# Notebook: a nanobody on a helical face of a DUF7674 domain protein

The surface the binder covers is built mostly from helices. Its middle is greasy, with W12, I50, I58, L61 and F94, and the loop residues F95 and P96 lie at one side. Charged and polar residues surround and interrupt that middle: K4, E11, E43, E51, Q54, N62, K97, E98 and R100. The target is the DUF7674 domain-containing protein from Sphingobacteriaceae, and the sequence used may be one domain of it. The binder is a nanobody, which meets the target through three loops (CDR1, CDR2 and CDR3) and part of its framework.

No binding was measured for anything described here: the structures and the outcomes are all computed.

Residues are numbered sequentially along each chain, so the nanobody numbers do not follow an antibody scheme.

Target: METKVIKTIREWLPQVIHEQICDDYTALQSLAGYFLQHIHGDEDQQAMAIEAAQIVNILYLNGKLHDKNAIENEFLSIIANEETPKSLKKHLAFFPKELRQVYLKTIIEN

Starting nanobody: QVQLVESGGGLVQAGGSLRLSCAASGFTFPTYITYWYRQAPGKEREWVAAIISSSGKTEYADSVKGRFTISRDNAKNTVYLQMNSLKPEDTAVYYCYVNSLGDYWGQGTQVTVSA

The two are predicted to dock like this:
């Protein structure tokens, strides 16, 4: 059965869901890669990264504890590992308010 | 500059309907999702619904699914929240919100649902 996380990502960004993806963890990892791929590009590519972050924000707002933990570990932590002091301020602007607060906590704990 | 103006709030009896509007300016499609939030007295702001400007795809908080409908009129750059089957617990100030490399909130519109 398809989870709500996979279903939502497939509806909004089907190109992120490859045939190998069968669980929430790998789906969120793929979405993190998509975000990182686009965040450094031109304005159109950055809009794609913004959209990915907002999809994750909606999943977080609607999620149970398991969903929230998966997003933190498999999306936010992956992006946090790529952050530098120079990139952080710019990248925070790409996150809606709720996800931004969780991301800052992730950065501090790493 | 992004500006958001809500309207359409008011007093309505339980079981009634109300339609909120959020008129937006100062940004271009399709990069933004428009959200509705609400805040009851003494409570934190809570998310209600969202619509992506380009595709029109929507999502809803569980508490409002089946009763509220978010929609968009691209020609007017306006997002609507149609609220049906209203309950007293829906009483709140309703805000529209956009993240556009920063947080943008409207001023809010009061919705009061009497028993």
């Amino acid at each position: 059965m398809e989870t709500k996380v996979i279903k939502t990502i497939r509806e909004w960004l089907p190109q992120v869901i490859h045939e190998q993806i069968c669980d929430d963890y790998t789906a969120l990892q793929s979405l993190a890669g998509y975000f990182l791929q686009h965040i450094h590009g031109d304005e159109d590519q950055q809009a794609m990264a913004i959209e990915a972050a907002q999809i994750v924000n909606i999943l977080y707002l609607n999620g149970k504890l398991h969903d929230k933990n998966a997003i933190e570990n498999e999306f936010l932590s992956i992006i946090a590992n790529e952050e530098t002091p120079k990139s952080l301020k710019k990248h925070l602007a790409f996150f809606p308010k709720e996800l931004r607060q969780v991301y800052l906590k992730t950065i501090i704990e790493n | 500059q992004v500006q958001l103006v809500e309207s359409g709030g008011g007093l309505v009896q339980a079981g009634g309907s109300l339609r909120l509007s959020c008129a937006a300016s100062g940004f271009t499609f399709p990069t933004y999702i428009t959200y509705w939030y609400r805040q009851a007295p003494g409570k934190e702001r809570e998310w209600v619904a969202a619509i992506i400007s380009s595709s029109g795809k929507t999502e809803y908080a569980d508490s409002v699914k089946g009763r509220f409908t978010i929609s968009r009129d691209n020609a007017k750059n306006t997002v609507y929240l149609q609220m049906n089957s209203l309950k007293p617990e829906d009483t709140a100030v309703y805000y529209c919100y956009v993240n556009s490399l920063g947080d943008y909130w409207g001023q809010g519109t009061q919705v009061t649902v009497s028993a």

In the starting model, I33 and Y35 of CDR1 met the target around W12 and Q54. CDR2 lay along W12, E11, E51 and I58. CDR3 reached I50, F94, the 95–96 loop and R100. This design was the first baseline, and each mutant was compared with the best design so far.

## 1. T31R/I33V/Y97R

Two swaps fell in CDR1 and one in CDR3. T31 had no lasting contact with the target. I33 lay against the target's W12 and Q54, and its backbone hydrogen-bonded to Q54. The Y97 side chain hydrogen-bonded to the backbone of the target's K97.

The binding call for T31R/I33V/Y97R against the target was a large predicted loss, and the baseline stood. The model gave no reliable placement for the mutant, so its new contacts could not be read. One possible reason is charge: R97 would have put a positive side chain near the target's K97.

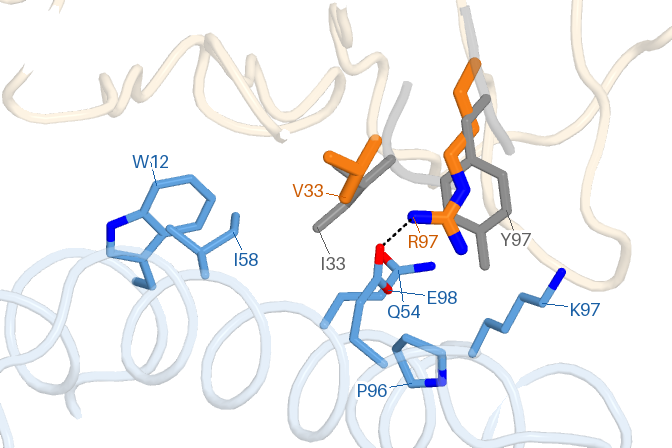
Close-up of I33V and Y97R with target residues W12, Q54, I58, P96, K97 and E98; the old side chains are gray, the new ones orange and the target's blue. The close-ups each come from a single predicted structure, whose polar contacts are dashed; only those that persist from model to model count as bonds in the text.

## 2. Y35D/L101K

Y35, in CDR1, hydrogen-bonded to the target's Q54. L101, in CDR3, sat against I50 and F94, a greasy part of the surface. Both swaps introduced a charge, negative at 35 and positive at 101.

Y35D/L101K likely made a much looser binder than the baseline, by prediction, and was not kept. Again the mutant could not be placed with confidence. A charged lysine is a poor match for I50 and F94, which may have contributed, but the pair does not show which swap mattered more.

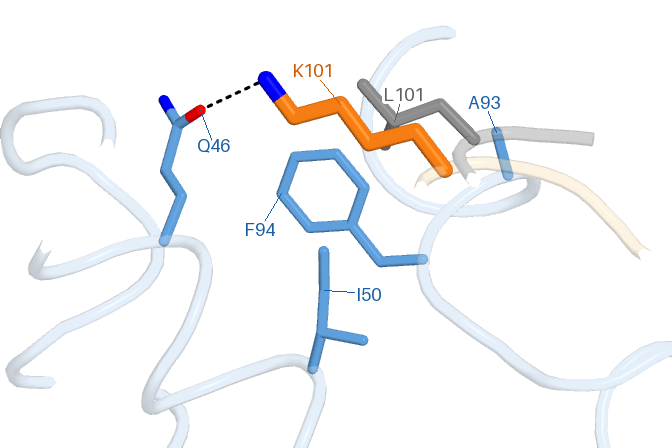
Close-up of L101K with target residues Q46, I50, A93 and F94.

## 3. T31L/N99L

T31 was still without a lasting contact. N99, in CDR3, did several jobs: its backbone hydrogen-bonded to the target's Q54, its side chain hydrogen-bonded to the backbone of F95, and it rested on P96.

Carrying T31L/N99L, the complex with the target appeared far less stable than the baseline in the computation. The baseline was unchanged. No trustworthy pose came out, so the lost contacts can only be presumed. Leucine cannot make a side-chain hydrogen bond, which probably counted against it at 99.

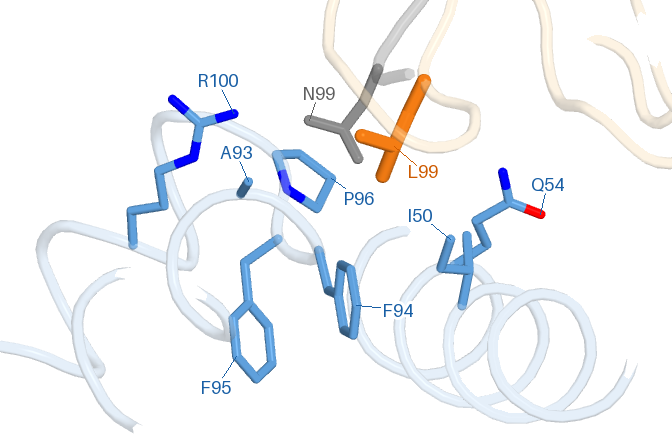
Close-up of N99L with target residues I50, Q54, A93, F94, F95, P96 and R100.

## 4. I33L/Y35W/L101Y

These three swaps kept large, mainly hydrophobic side chains. I33 lay on W12 and Q54, with its backbone bonded to Q54. Y35 hydrogen-bonded to Q54, and L101 sat against I50 and F94.

The I33L/Y35W/L101Y mutant was thought to leave this binder far less able to bind the target, so the baseline stayed. Its position on the target was too uncertain to interpret. Size is a plausible reason, since tryptophan at 35 and tyrosine at 101 are both bulkier than the residues they replaced. The three swaps cannot be separated.

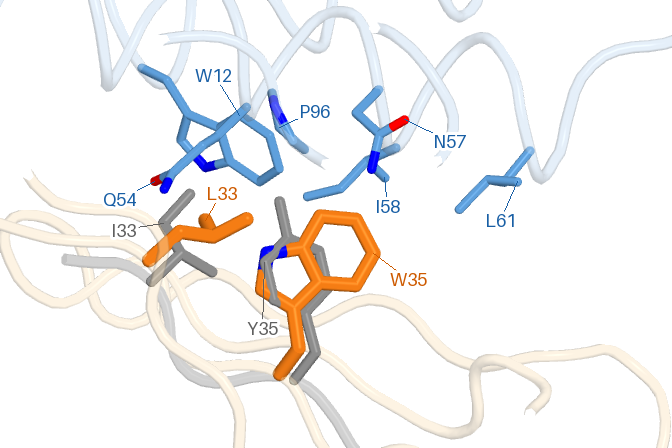
Close-up of Y35W and I33L with target residues W12, Q54, N57, I58, L61 and P96.

## 5. I33M/Y35D

Both swaps were in CDR1. I33 held its place on W12 and Q54, and Y35 its hydrogen bond to Q54. Methionine is also hydrophobic but more flexible than isoleucine, while aspartate replaces a neutral ring with a short negative chain.

The predicted binding call for I33M/Y35D against the target was a loss, and a large one. The baseline remained in place. The modelled complex was once more too unsure to give contacts. The new negative charge at 35 is the more drastic change and may have been the main problem, though I33M was never tested apart from it.

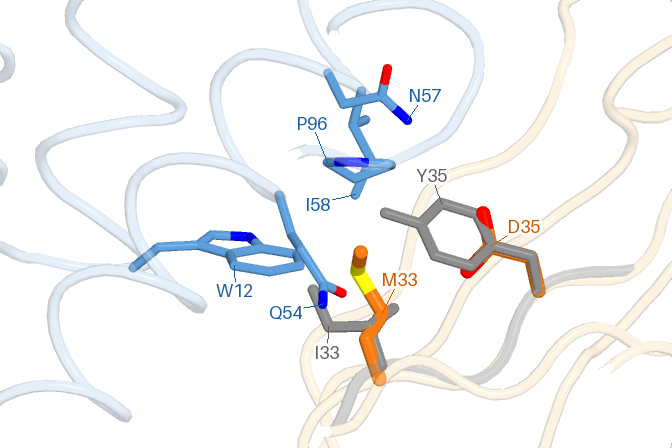
Close-up of I33M and Y35D, with the mutant laid onto the earlier design's pose, and target residues W12, Q54, N57, I58 and P96.

## 6. L101M/D103E

Both residues belong to CDR3. L101 lay against the target's I50 and F94, and D103 formed a salt bridge with R100. Each swap kept the general character of the side chain, hydrophobic at 101 and negative at 103.

L101M/D103E likely made a looser binder than the baseline, by prediction, and was set aside. E103 kept the salt bridge with R100. M101 still touched I50 but no longer F94. That lost hydrophobic contact may explain the result, though the longer acid at 103 cannot be ruled out.

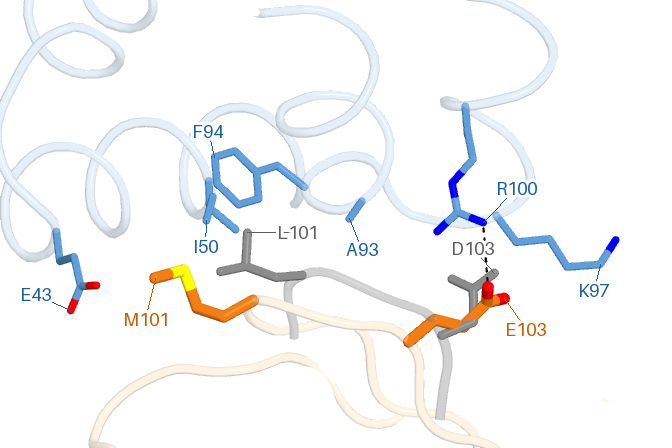
Close-up of L101M and D103E with target residues E43, I50, A93, F94, K97 and R100.

## 7. T31Q/G102Y

T31 made no steady contact with the target. G102, in CDR3, only grazed the target's A93. One swap put in a longer polar chain, the other a large aromatic ring where there had been no side chain.

Carrying T31Q/G102Y, the complex with the target appeared far less stable than the baseline, as modelled. The baseline held. No dependable arrangement was found for the mutant. The bulk of a tyrosine in place of glycine may have been hard to fit beside A93, but the contacts cannot confirm it.

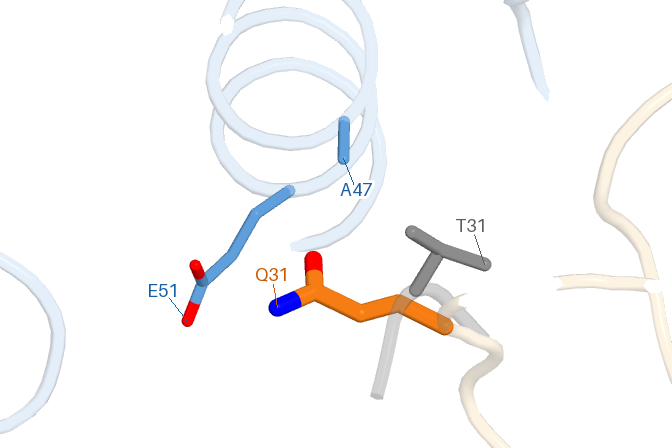
Close-up of T31Q with target residues A47 and E51.

## 8. I52S/K57Q

Both swaps were in CDR2. I52 rested on the target's W12 and E51, and K57 on E11 and W12. The mutant exchanged a greasy side chain for a small polar one, and a positive charge for a neutral amide.

The I52S/K57Q mutant was thought to leave this binder better able to bind the target, a plain predicted gain. It became the new baseline, carrying S52 and Q57. S52 still met W12 but let go of E51, while Q57 kept both of the old contacts. Elsewhere, the N99 side chain gained a hydrogen bond to the backbone of A93. That bond may have helped, but the contacts do not show why either swap would bring it about.

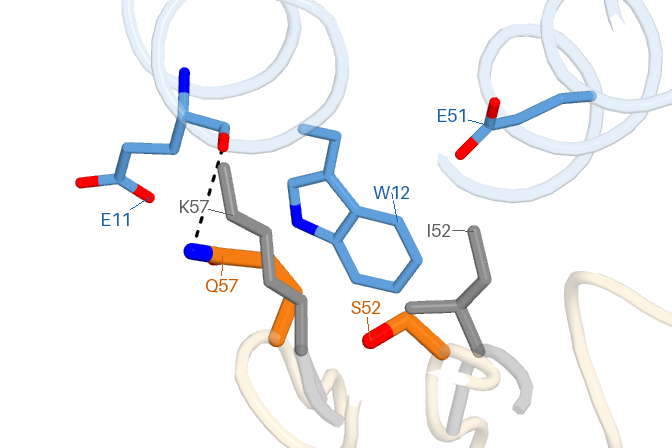
Close-up of K57Q and I52S with target residues E11, W12 and E51.

## 9. Y97F/D103G

Both positions are in CDR3. The Y97 side chain hydrogen-bonded to the backbone of the target's K97, and D103 held its salt bridge with R100. Phenylalanine keeps the ring of tyrosine without its hydroxyl, and glycine has no side chain at all.

The binding call for Y97F/D103G against the target was a large loss in the prediction, and the baseline did not change. The mutant had no settled pose. Neither new residue could make the polar side-chain contact of the old one, which fits the loss without dividing it between them.

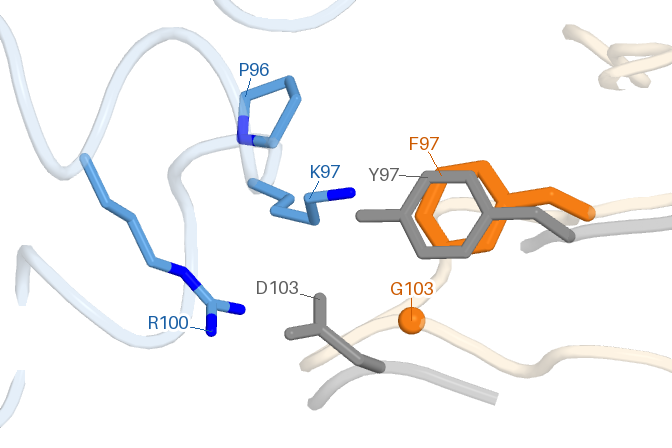
Close-up of Y97F and D103G with target residues P96, K97 and R100.

## 10. Q57I/D103R

Q57, gained two mutants earlier, lay on E11 and W12 from CDR2. D103 still paired with R100 from CDR3. The swaps made 57 greasy and reversed the charge at 103.

Q57I/D103R likely made a far looser binder than the baseline, by prediction, and was dropped. The model could not settle on a pose. R103 would face the target's R100 with a like charge, a probable reason for trouble, although Q57I may have added to it.

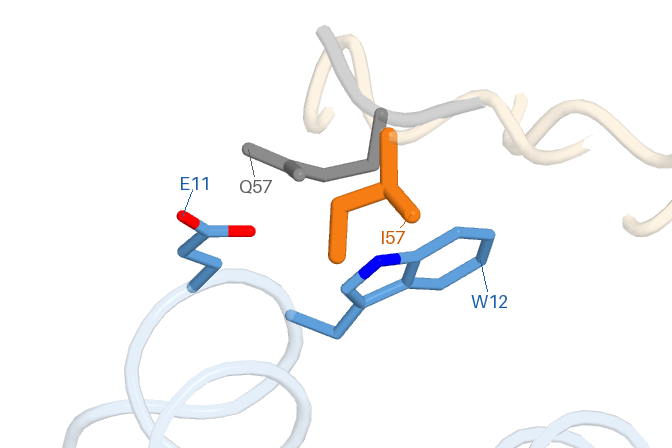
Close-up of Q57I, with the mutant laid onto the earlier design's pose, and target residues E11 and W12.

## 11. I33Y/Y97I

I33 sat on W12 and Q54 with its backbone bonded to Q54, and the Y97 side chain bonded to the backbone of K97. The mutant put a tyrosine in CDR1 and an isoleucine in CDR3.

Carrying I33Y/Y97I, the complex with the target appeared much less stable than the baseline, again as a prediction. The baseline was retained. No pose was firm enough to describe. Isoleucine cannot replace the side-chain hydrogen bond of Y97, and tyrosine is larger than the isoleucine it replaced at 33; either could have contributed.

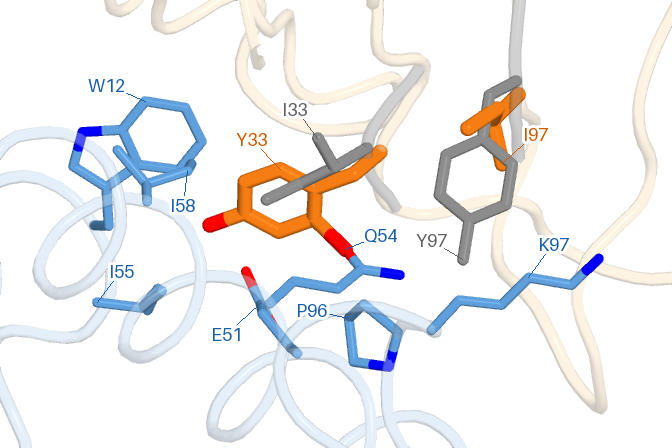
Close-up of I33Y and Y97I with target residues W12, E51, Q54, I55, I58, P96 and K97.

## 12. F29S/T31I/S53A

F29, in CDR1, lay against the target's E43, A47 and I50. T31, nearby, and S53, in CDR2, had no steady contact. The swaps replaced a large ring with a small polar side chain, and made 31 and 53 more hydrophobic.

The F29S/T31I/S53A mutant was thought to leave this binder far better able to bind the target. It became the baseline, with S29, I31 and A53 carried forward. None of the three new residues touched the target steadily. Instead Y32 gained contact with I50 and Q54, and I33 with I58, while L101 lost I50. Removing the bulky F29 may have given Y32 access to I50, but the shares of the three swaps are unknown.

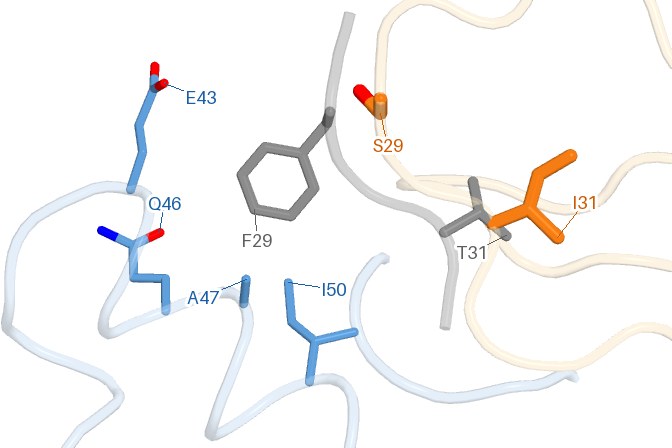
Close-up of F29S and T31I with target residues E43, Q46, A47 and I50.

## 13. I33T/T58S/E59A

I33 now covered W12, Q54 and I58. In CDR2, T58 just brushed W12, while E59 lay on W12 and I58 and hydrogen-bonded to N62.

The predicted binding call for I33T/T58S/E59A against the target was a loss, and the baseline stood. T33 kept only Q54. S58 brushed W12 as before, and A59 had only slight contact with W12 and I58. A50 gained I58, but Y32 lost E51, Y35 lost I58, and the N99 backbone lost its bond to Q54. The smaller side chains at 33 and 59 probably gave up useful contact, in proportions this mutant cannot show.

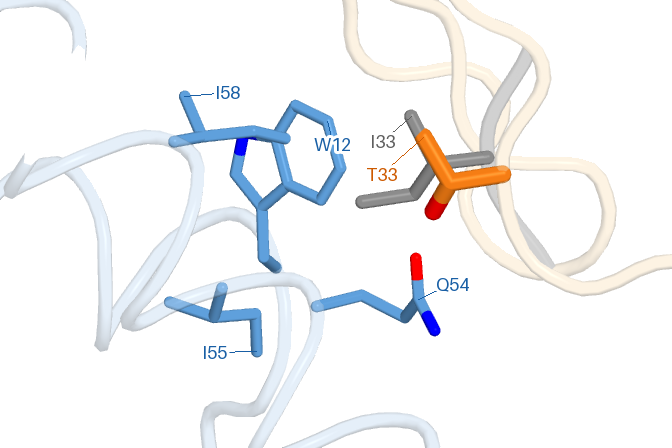
Close-up of I33T with target residues W12, Q54, I55 and I58.

## 14. Y32F/Y35S

Y32 touched A47, I50, E51 and Q54. Y35 hydrogen-bonded to N57 and lay against I58 and L61. One swap removed only a hydroxyl, the other a whole ring.

Y32F/Y35S likely made a binder neither tighter nor looser than the baseline, by prediction, so the baseline was kept. F32 met A47, M48 and E51, while S35 had no lasting contact. P30 gained A47, I33 exchanged I58 for E51, and W47 gained I58. The Y97 side-chain bond to K97 and the N99 backbone bond to Q54 disappeared. The new packing may have offset these losses.

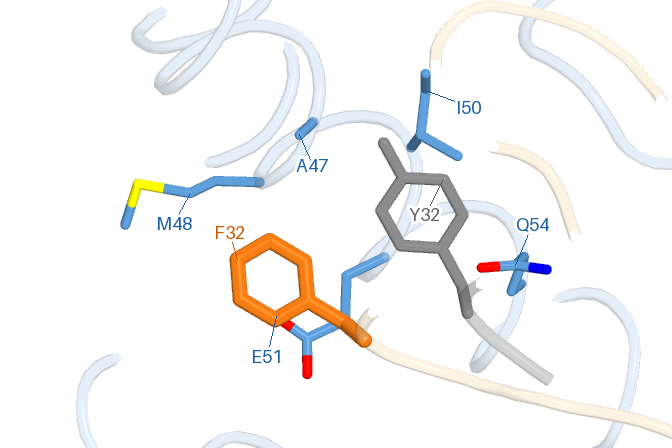
Close-up of Y32F with target residues A47, M48, I50, E51 and Q54.

## 15. Y32N/S54P

Y32 covered A47, I50, E51 and Q54 from CDR1. S54, in CDR2, hydrogen-bonded to E51.

Carrying Y32N/S54P, the complex with the target appeared less stable than the baseline in the model, and the mutant was not adopted. The N32 side chain bonded to the backbone of A47 and rested on E51, but no longer reached I50 or Q54. P54 hardly met E51. Y35 gained a side-chain bond to the backbone of Q54 and L101 regained I50, while Y35 lost L61 and N99 its bond to Q54. The missing ring at 32 and missing hydrogen bond at 54 are both likely contributors.

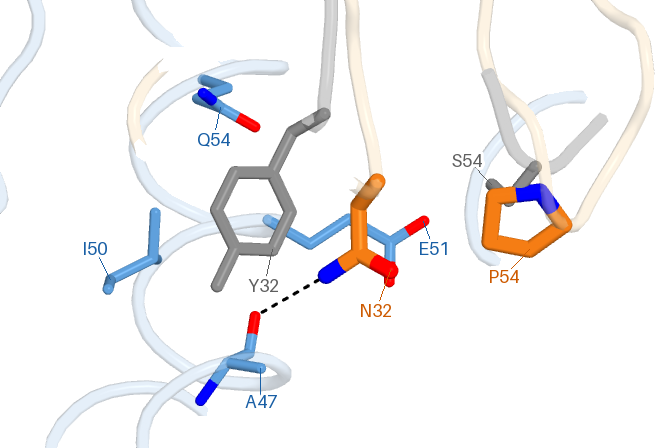
Close-up of Y32N and S54P with target residues A47, I50, E51 and Q54.

## 16. S54R/T58G

Both swaps were in CDR2. S54 hydrogen-bonded to the target's E51, and T58 had only a light touch on W12. Arginine brought a long positive side chain, and glycine removed one.

The S54R/T58G mutant was thought to leave this binder better able to bind the target, a plain predicted gain. R54 and G58 joined the baseline. R54 lay along E51 and formed a salt bridge with it; G58 still touched W12 lightly. Y35 gained a bond to the backbone of Q54, and W47 and A50 gained I58. Y32 lost I50 and Q54, and Y35 lost L61. The opposite charges of R54 and E51 offer a likely reason, though T58G was not separated out.

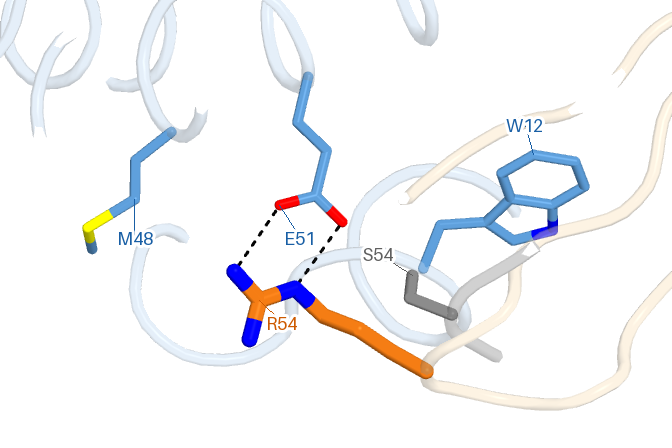
Close-up of S54R with target residues W12, M48 and E51.

## 17. Y32D/R54A

Y32 now lay on A47 and E51, and R54 held its salt bridge with E51. The swaps placed a negative charge at 32 and removed the positive one at 54.

The binding call for Y32D/R54A against the target was a large predicted loss, leaving the baseline as it was. D32 had only a faint contact with E51, and A54 had none. Y35 and E59 picked up other contacts, including hydrogen bonds to Q54 and N62, but W47 and A50 lost I58. A negative D32 near E51, with no R54 to balance it, is a reasonable explanation.

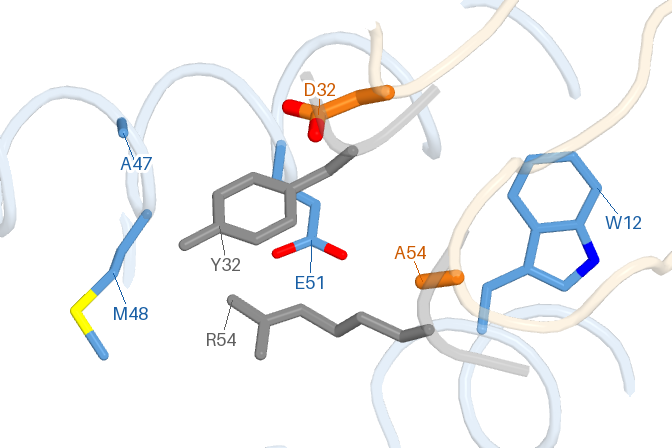
Close-up of Y32D and R54A with target residues W12, A47, M48 and E51.

## 18. E59D/Y97T/N99F

E59 made a salt bridge with the target's K4 and lay on W12 and I58. Y97 had only light contacts around F95, P96, K97 and R100. N99 touched I50 and F94, and its side chain bonded to the backbone of A93 and F94.

E59D/Y97T/N99F likely made a far looser binder than the baseline, by prediction, and was rejected. D59 kept K4 and I58 and gained a bond to N62, but lost W12. T97 touched nothing steadily. F99 moved to Q54 and P96 without the old hydrogen bonds. Y35 gained one to Q54. Phenylalanine's inability to make side-chain hydrogen bonds probably mattered, though three swaps came together.

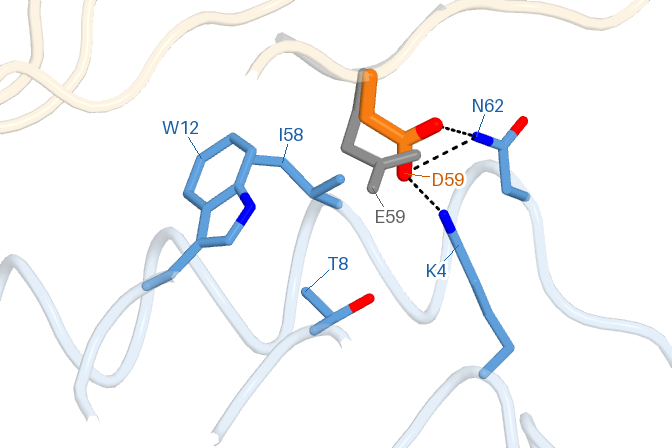
Close-up of E59D with target residues K4, T8, W12, I58 and N62.

## 19. I33L/S52K/R54Y

I33 covered W12, Q54 and I58, S52 rested on W12, and R54 was paired with E51. The swaps were one near match, one added positive charge, and one charge replaced by a ring.

Carrying I33L/S52K/R54Y, the complex with the target appeared far less stable than the baseline, as computed. L33 kept all three contacts and K52 kept W12, but Y54 touched nothing steadily. Q57 lost W12 and A50 lost I58. Y35 and E59 gained some contacts, as in Y32D/R54A. The lost salt bridge to E51 is the clearest likely cause, though S52K may also have played a part.

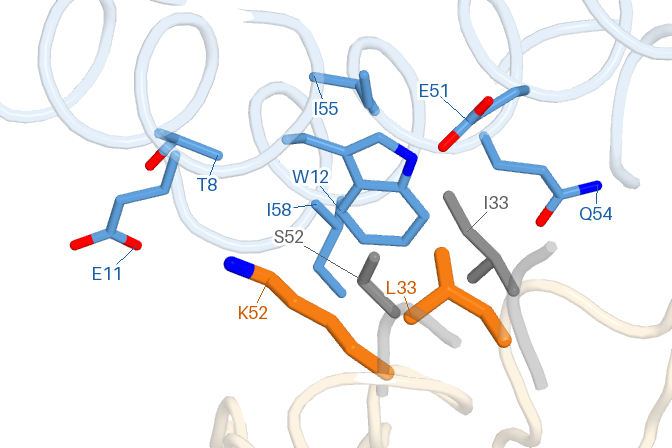
Close-up of I33L and S52K with target residues T8, E11, W12, E51, Q54, I55 and I58.

## The best design

The baseline left standing was the S54R/T58G mutant. It carries F29S, T31I, I52S, S53A, S54R, K57Q and T58G relative to the start, and is predicted to bind far better.

Final nanobody: QVQLVESGGGLVQAGGSLRLSCAASGFTSPIYITYWYRQAPGKEREWVAAISARSGQGEYADSVKGRFTISRDNAKNTVYLQMNSLKPEDTAVYYCYVNSLGDYWGQGTQVTVSA

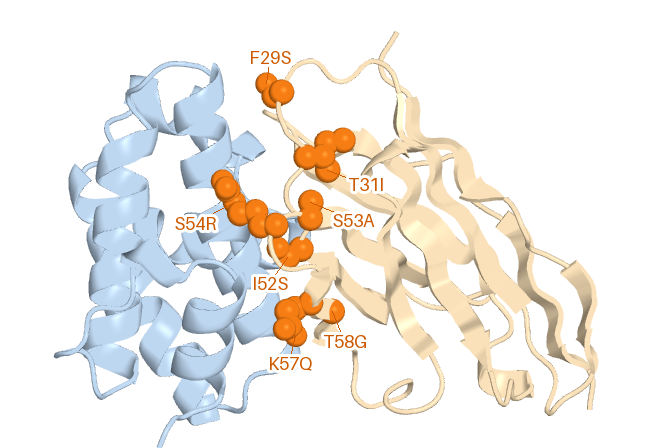
The whole final complex, with the target in pale blue, the binder in pale orange and the side chains that differ from the start as orange spheres.

## What this target wants from a binder

The predictions favor a compact hydrophobic residue at 33, over the target's W12, Q54 and I58. Isoleucine was never improved on, though every alternative came with other swaps. At 32 they favor an aromatic ring: phenylalanine was tolerated beside Y35S, while the mutants with asparagine or aspartate lost. Position 35 is less clear. Tyrosine makes useful contacts and serine was tolerated in that same pair, but the mutants with aspartate or tryptophan did badly.

In CDR2, they favor a positive side chain at 54, facing E51. Small or polar residues were compatible with gains at 52 and 57, and a glutamate at 59 can reach K4, W12 and I58.

In CDR3, they favor leucine at 101 against the greasy I50 and F94, an acid at 103 for R100, and asparagine at 99 for its side-chain hydrogen bonds. Tyrosine at 97 is best kept, with some doubt: every mutant that changed it lost heavily, but always with other swaps, and its final contacts are light.

The predictions advise against a negative charge near E51, a positive one facing R100 or the I50/F94 patch, and a purely greasy side chain at 99. They also suggest caution with bulk at 29 and 102, where the evidence comes from combined swaps.